# A minibinder against the ATP-PPase domain of GMP synthase

A phenylalanine on one helix of the target sits among nonpolar side chains from both the first and third helices of a 69-residue minibinder. The target is the ATP-PPase domain of GMP synthase [glutamine-hydrolyzing] subunit B from Methanococcus maripaludis. Nothing here is measured in a lab: structures and outcomes alike are computed predictions.

Target sequence: FKTEPFIEESIEEIRKQIDNRRTIIALSGGVDSSVAAVLADRAIGDKLLAVYVDTGLMRKNESEEIWKIFKEQMGLNLKIVEAKDIFLKELEGVIDPEEKRKIIGRLFIEVFEKVAEEQGEEVLVQGTIAPDWIESEGQIKTHHNIALPGGMVLDVVEPLRELYKDEVRLLAEALGLPDQIAHR

Starting binder: NKRRKRILRQFRLIYNFLKDLFGGFMNDEQIEQAEQKFKELSKKYIDSGDVKKFFKELFDAFLYLAFFQ

A model of the two together, with the target as the first chain:
Amino acid sequence: FKTEPFIEESIEEIRKQIDNRRTIIALSGGVDSSVAAVLADRAIGDKLLAVYVDTGLMRKNESEEIWKIFKEQMGLNLKIVEAKDIFLKELEGVIDPEEKRKIIGRLFIEVFEKVAEEQGEEVLVQGTIAPDWIESEGQIKTHHNIALPGGMVLDVVEPLRELYKDEVRLLAEALGLPDQIAHR
Amino acid sequence: NKRRKRILRQFRLIYNFLKDLFGGFMNDEQIEQAEQKFKELSKKYIDSGDVKKFFKELFDAFLYLAFFQ
Repeated sequence: FKTEPFIEESIEEIRKQIDNRRTIIALSGGVDSSVAAVLADRAIGDKLLAVYVDTGLMRKNESEEIWKIFKEQMGLNLKIVEAKDIFLKELEGVIDPEEKRKIIGRLFIEVFEKVAEEQGEEVLVQGTIAPDWIESEGQIKTHHNIALPGGMVLDVVEPLRELYKDEVRLLAEALGLPDQIAHR
Repeated sequence: NKRRKRILRQFRLIYNFLKDLFGGFMNDEQIEQAEQKFKELSKKYIDSGDVKKFFKELFDAFLYLAFFQ
């Protein structure tokens, strides 16, 4: 596996599939989505919006670490959605953990869809790798879209679709992602 | 069967979206548990094609594994 030829080929393929549309990716610091985000950024620059939703459930300084890595070091167009107050308000008086999770899940999607709608996002990049689909879909390559619960429909682009985890980790290193992401 | 393939594709795209959204908060064991839950819920909802219930229950599983375990 040769990282530099793959990076060059992937950038061209991402540009072709996106076709100059505004594009969004959900980001949490996992290696797959991180590599996909960096490749998409190199392909389309400021047309990519990377979104991290800070609910207040994360570890201390998690959003600050994400900002340092992806905004400051990697130069992504990163939006940290400060949703802590909204989540705390909606959870006020709720004691049952299962009920809390239902409210949190609804709010997550509402926030994500609102951000995507406000920016006119048309494409979702996913960090899909080969094990994620090869058993269930076989070798059929088709154009896909995803329907989110609020009715938003996004075309899906999967830059890492043909790779396995060890190849993704090699790309993470070649792209300059720090070790805490590359080996996560 | 075209309907079954379309529904399974939606299930897979939802799983991948949630894994991007939450995977950074999860270790490898937790991600494997999420994949097992994905397979369980896929079997549970494939015949009805209830994508909304699939999404809701898989989302709950990711939240549990990422933040409530």

That phenylalanine is target Phe108. Each round mutates the parent, the best design so far, and is compared with it.

## Helix 1 and the target's strands

Round 1 is Asn16Gly. In helix 1, binder Asn16 rests against target Thr128 and hydrogen-bonds to it. In summary, the prediction is an improvement, and this variant becomes the parent.

Gly16 only grazes target Gln126 and Thr128. Binder Arg12 trades a hydrogen bond to the backbone of target Asp132 for salt bridges with Glu137 and Glu158. A smaller residue may let the helix settle more comfortably, despite glycine's usual cost to helix stability.

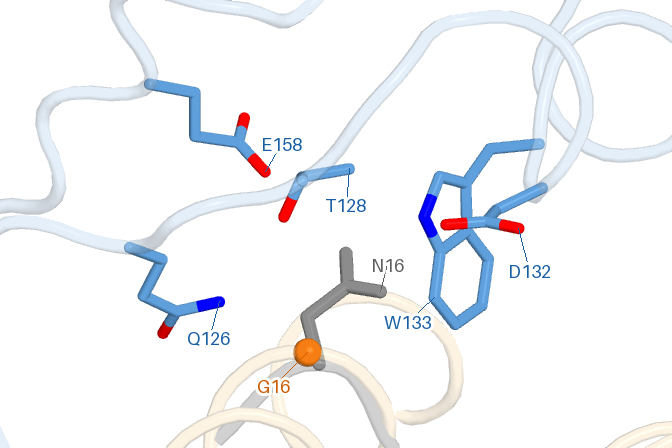
Asn16Gly, with the old side chain gray, the new residue orange, and target residues including Gln126, Thr128 and Glu158 blue. Each close-up shows one of several predicted models, with close polar atoms joined by dashes; the discussion ignores those that don't recur across predictions.

Round 2 is Gln10His. Binder Gln10 hydrogen-bonds to the backbone of target Asn145. On a quick pass, the mutation seems to hurt predicted binding slightly, so the parent stays.

His10 bonds to the backbone of target Ala147 instead, and binder Leu13 loses its contact with target Ile146. The stiffer ring may nudge this stretch of helix out of place.

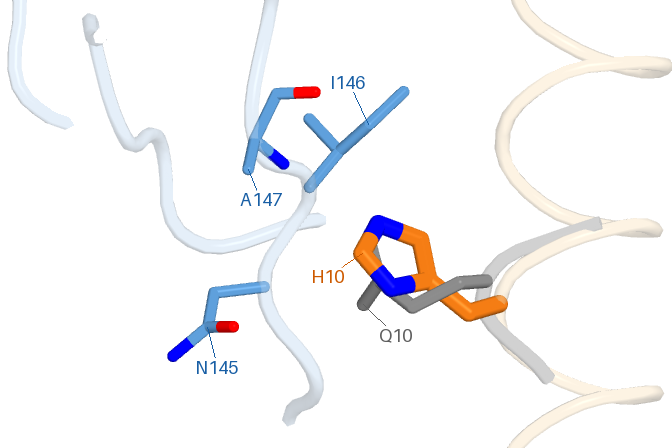
Gln10His beside target Asn145, Ile146 and Ala147.

## Helix 3 at target Arg101

Round 3 is Tyr64Glu. Binder Tyr64 lies against target Arg101. For binding to the target, the mutation is predicted to be detrimental, and it is dropped.

Glu64 forms a salt bridge with Arg101, but binder Asp60 stops packing against that arginine and sits near the like charge of target Glu98. A broad aromatic face probably suits this spot better than another acid.

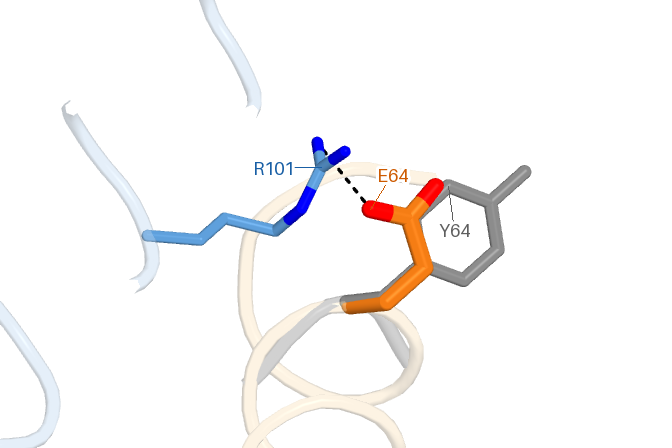
Tyr64Glu next to target Arg101.

## Around target Trp133

Round 4 is Arg12Gln. Binder Arg12, in helix 1, touches target Trp133 and pairs with Glu137 and Glu158. Looking at this mutation, the computed binding verdict is neutral, and the parent is unchanged.

Gln12 stays against Trp133 and hydrogen-bonds to its backbone. The salt bridges therefore appear replaceable, perhaps because water competes for those charges.

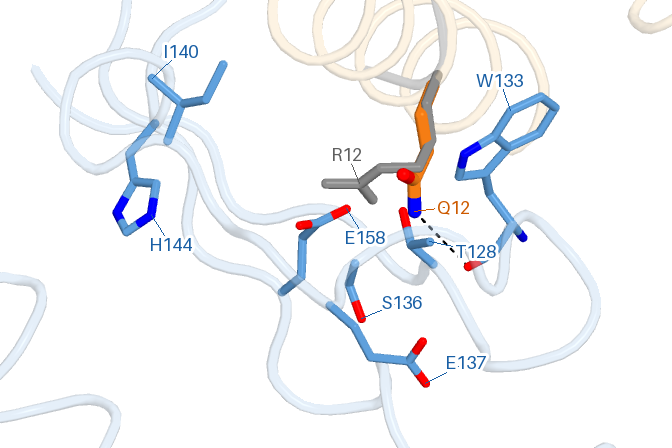
Arg12Gln among target residues including Trp133, Glu137 and Glu158.

Round 5 is Phe38Trp. Binder Phe38, in helix 2, has no lasting contact with the target. This variant's modelled binding is on par with the parent's, and it is not kept.

The larger ring reaches target Asp132, but this peripheral contact seems to add little.

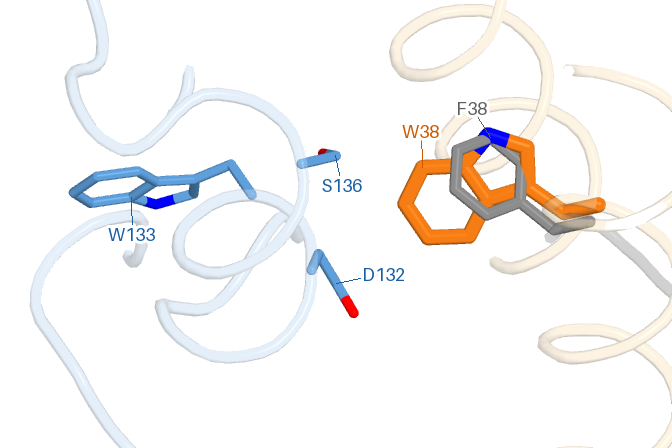
Phe38Trp near target Asp132, Trp133 and Ser136.

## The nonpolar patch and its rim

Round 6 is Arg12Gln+Leu21Met+Phe59Leu. Binder Arg12 meets target Trp133, Glu137 and Glu158. Binder Leu21, in helix 1, touches target Ala26 and Phe108, while Phe59, in helix 3, covers target Gly105, Phe108 and Ile109. The predicted interaction gains strength over the parent, and all three mutations carry forward.

Gln12 only brushes Trp133. Met21 keeps leucine's partners and extends to target Ile109 and Phe112. Leu59 retains Gly105, and binder Phe67 now reaches Phe108. Flexible methionine beside a smaller neighbor may fit the patch better. Since Arg12Gln alone is neutral, the nonpolar pair is the likelier cause, though neither member is tested separately.

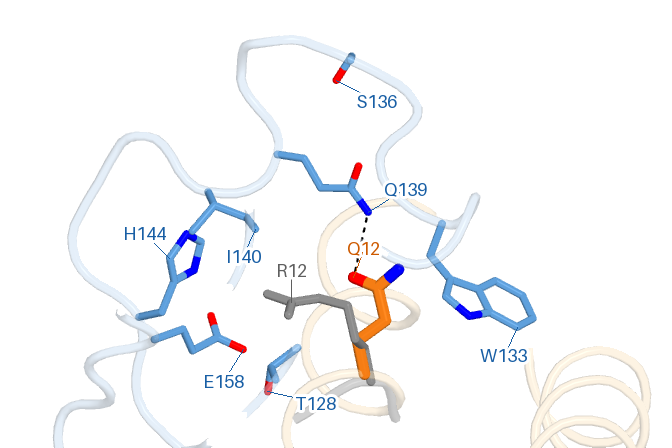
Arg12Gln with target residues including Trp133, Ser136 and Glu158.

Round 7 is Leu13Asn. Binder Leu13 nestles against target Ile146 and Val156, and its backbone hydrogen-bonds to Gln126. The prediction sums up as a neutral change, so leucine stays.

Asn13 keeps the Gln126 bond and the Ile146 contact, adding hydrogen bonds to target His144 and the Asn145 backbone. These plausibly offset the lost nonpolar packing.

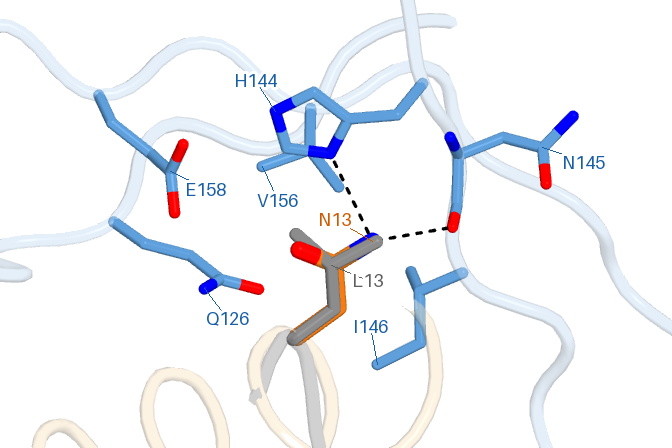
Leu13Asn with target Gln126, His144, Asn145, Ile146 and Val156.

## The binder's loop and its flanking helices

Round 8 is Gly23Met. Binder Gly23, in the loop after helix 1, scarcely meets target Ser28. At a glance, the mutation seems binding-neutral in the model, and it is set aside.

Met23 bonds to Ser28 through its backbone and lies along target Gly30 and Asp32. There appears to be room for a side chain, but this polar surface may offer methionine little reward.

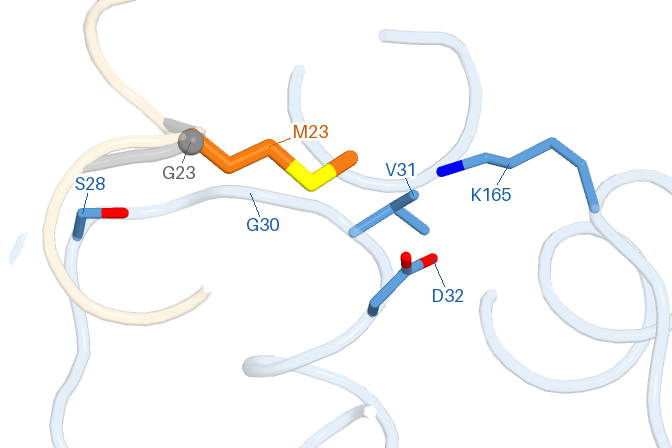
Gly23Met beside target Ser28, Gly30 and Asp32.

Round 9 applies Phe38Trp to the current parent, where binder Phe38 still lacks a steady target partner. For predicted binding, the mutation is neutral, and phenylalanine remains.

Trp38 again leans on target Asp132. The same result in both backgrounds suggests that extra bulk here matters little.

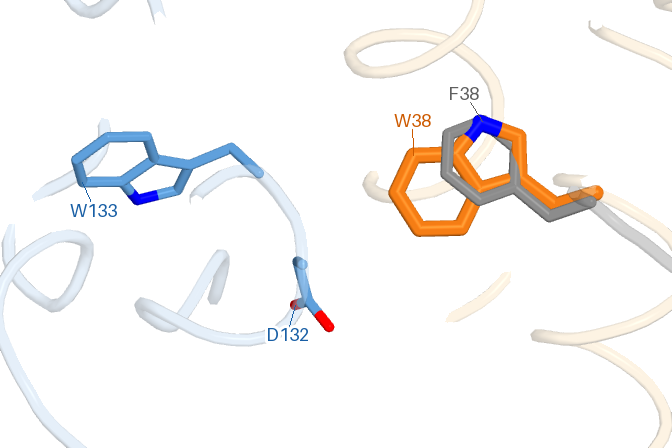
Phe38Trp beside target Asp132 and Trp133.

Round 10 is Gly16Ser. Binder Gly16 makes only glancing contact with target Gln126 and Thr128. The verdict on computed binding is neutral, and the parent keeps glycine.

Ser16 fits against both residues and hydrogen-bonds to Thr128. Asparagine also makes such a bond yet ranks below glycine, so small size probably counts for more than the bond.

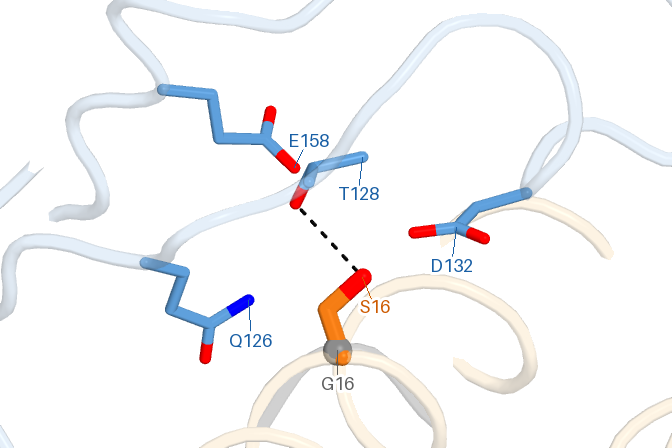
Gly16Ser with target Gln126, Thr128, Asp132 and Glu158.

Round 11 is Gln12Val+Leu13Asn+Gly24Asn. Binder Gln12 skims target Trp133, and Leu13 meets target Gln126, Ile146 and Val156. The backbone of binder Gly24, in the loop, hydrogen-bonds to target Ser28 and Arg184. This variant's predicted binding is weaker than the parent's, and the set is dropped.

Val12 touches target Ile134, and Asn13 bonds to the backbones of target His143 and Asn145. Asn24 still bonds to Ser28 and Arg184 while pressing against target Gly29 and Gly30. Nearby, binder Lys19 loses its salt bridge with target Asp32. Loop crowding or valine's poor fit to helices could be responsible. Leu13Asn alone is neutral, but the other mutations are not isolated.

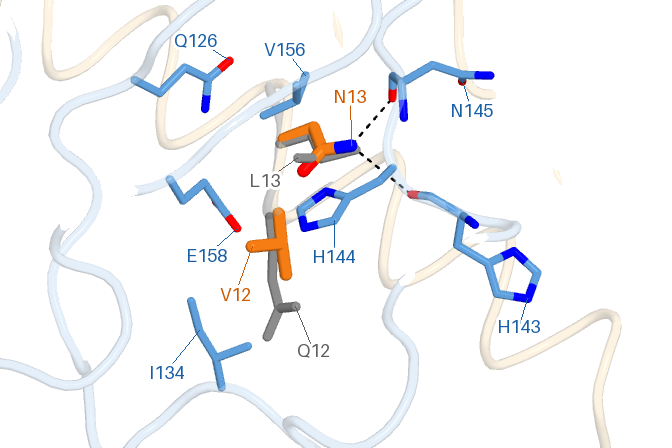
Leu13Asn and Gln12Val among target residues including Ile134, His143, Asn145 and Val156.

## Helix 3 along target Ile104

Round 12 is Leu63Val. Binder Leu63 contacts target Arg101, Ile104 and Phe108. The modelled interaction gains slightly in strength, and the variant becomes the parent.

Val63 keeps Arg101 and Ile104 but no longer reaches Phe108. A shorter side chain may ease packing between the helices, though the contacts alone do not explain the gain.

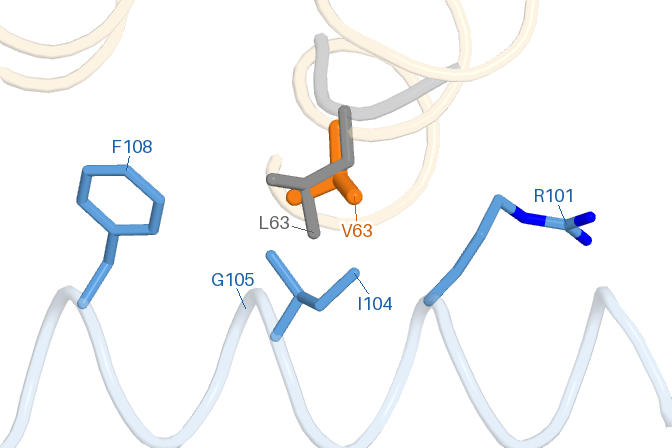
Leu63Val against target Arg101, Ile104, Gly105 and Phe108.

## The target loop beside helix 1

Round 13 is Gln12Arg+Leu13Asn+Glu35Lys. Binder Gln12 rests on target Trp133, and Leu13 meets target Gln126, His144, Ile146 and Val156. Binder Glu35, in helix 2, just grazes target Pro131. In sum, the predicted change is neutral, and none of these mutations is kept.

Arg12 spreads over target Thr128, Trp133 and Ile140 and forms a salt bridge with Glu158. Asn13 exchanges packing for hydrogen bonds to target His144 and the Asn145 backbone, and Lys35 bonds to the Pro131 backbone. The added polar contacts may only repay the cost of shedding water.

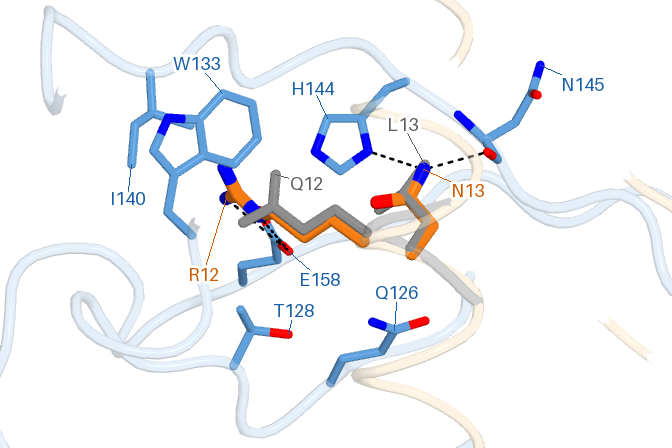
Leu13Asn and Gln12Arg with target residues including Trp133, His144, Asn145 and Glu158.

Round 14 is Lys5Leu. Binder Lys5, early in helix 1, lies against target Gly138. A quick pass suggests no change in predicted binding, and lysine stays.

Leu5 touches target Gln139 instead. Contacts with this loop shift from variant to variant, which suggests a loosely held edge.

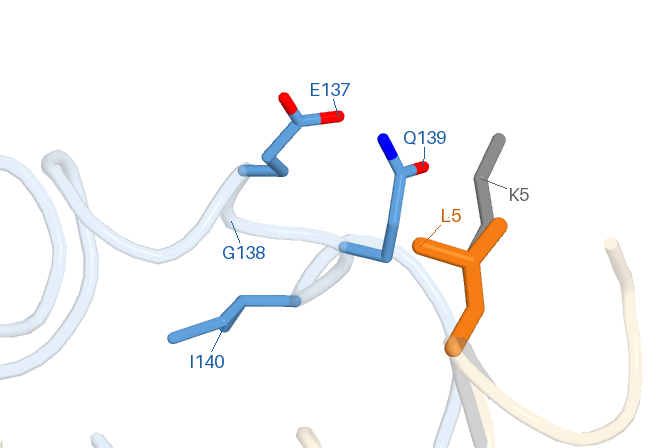
Lys5Leu beside target Glu137, Gly138, Gln139 and Ile140.

## The whole interface

The best design is the round 12 variant, carrying Arg12Gln+Asn16Gly+Leu21Met+Phe59Leu+Leu63Val. Its predicted binding ranks far above that of the start, and its interface is modelled with confidence.

Final binder: NKRRKRILRQFQLIYGFLKDMFGGFMNDEQIEQAEQKFKELSKKYIDSGDVKKFFKELLDAFVYLAFFQ

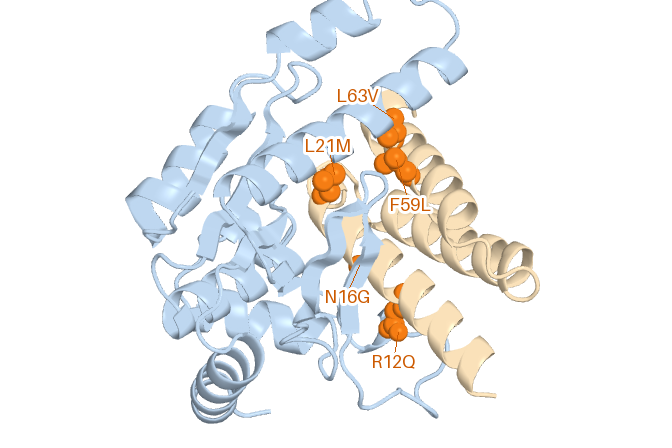
The final complex, with the target pale blue, the binder pale orange, and side chains that differ from the start as orange spheres.

The predictions favor a fitted nonpolar face over target Ile104, Gly105, Phe108, Ile109 and Phe112. Binder Phe17, Phe22, Phe55 and Phe67 supply aromatic rings, though none is varied here. Among them, Met21 together with Leu59 is favored, and valine has a slight edge over leucine at 63.

Around that core, the predictions favor glycine or serine at binder position 16, facing target Thr128, and tyrosine over glutamate at 64, where binder Asp60 already pairs with target Arg101. Binder Asp20, Gly24 and Phe25 hold the region around target Ser28. Binder position 12 accepts glutamine or arginine, and 13 accepts leucine or asparagine.

The predictions argue against binder Asn16, Glu64, the Val12+Asn13+Asn24 combination and, mildly, His10. Extra contacts at the rim bring no clear predicted gain by themselves, so side-chain size and fit near the center appear to matter most.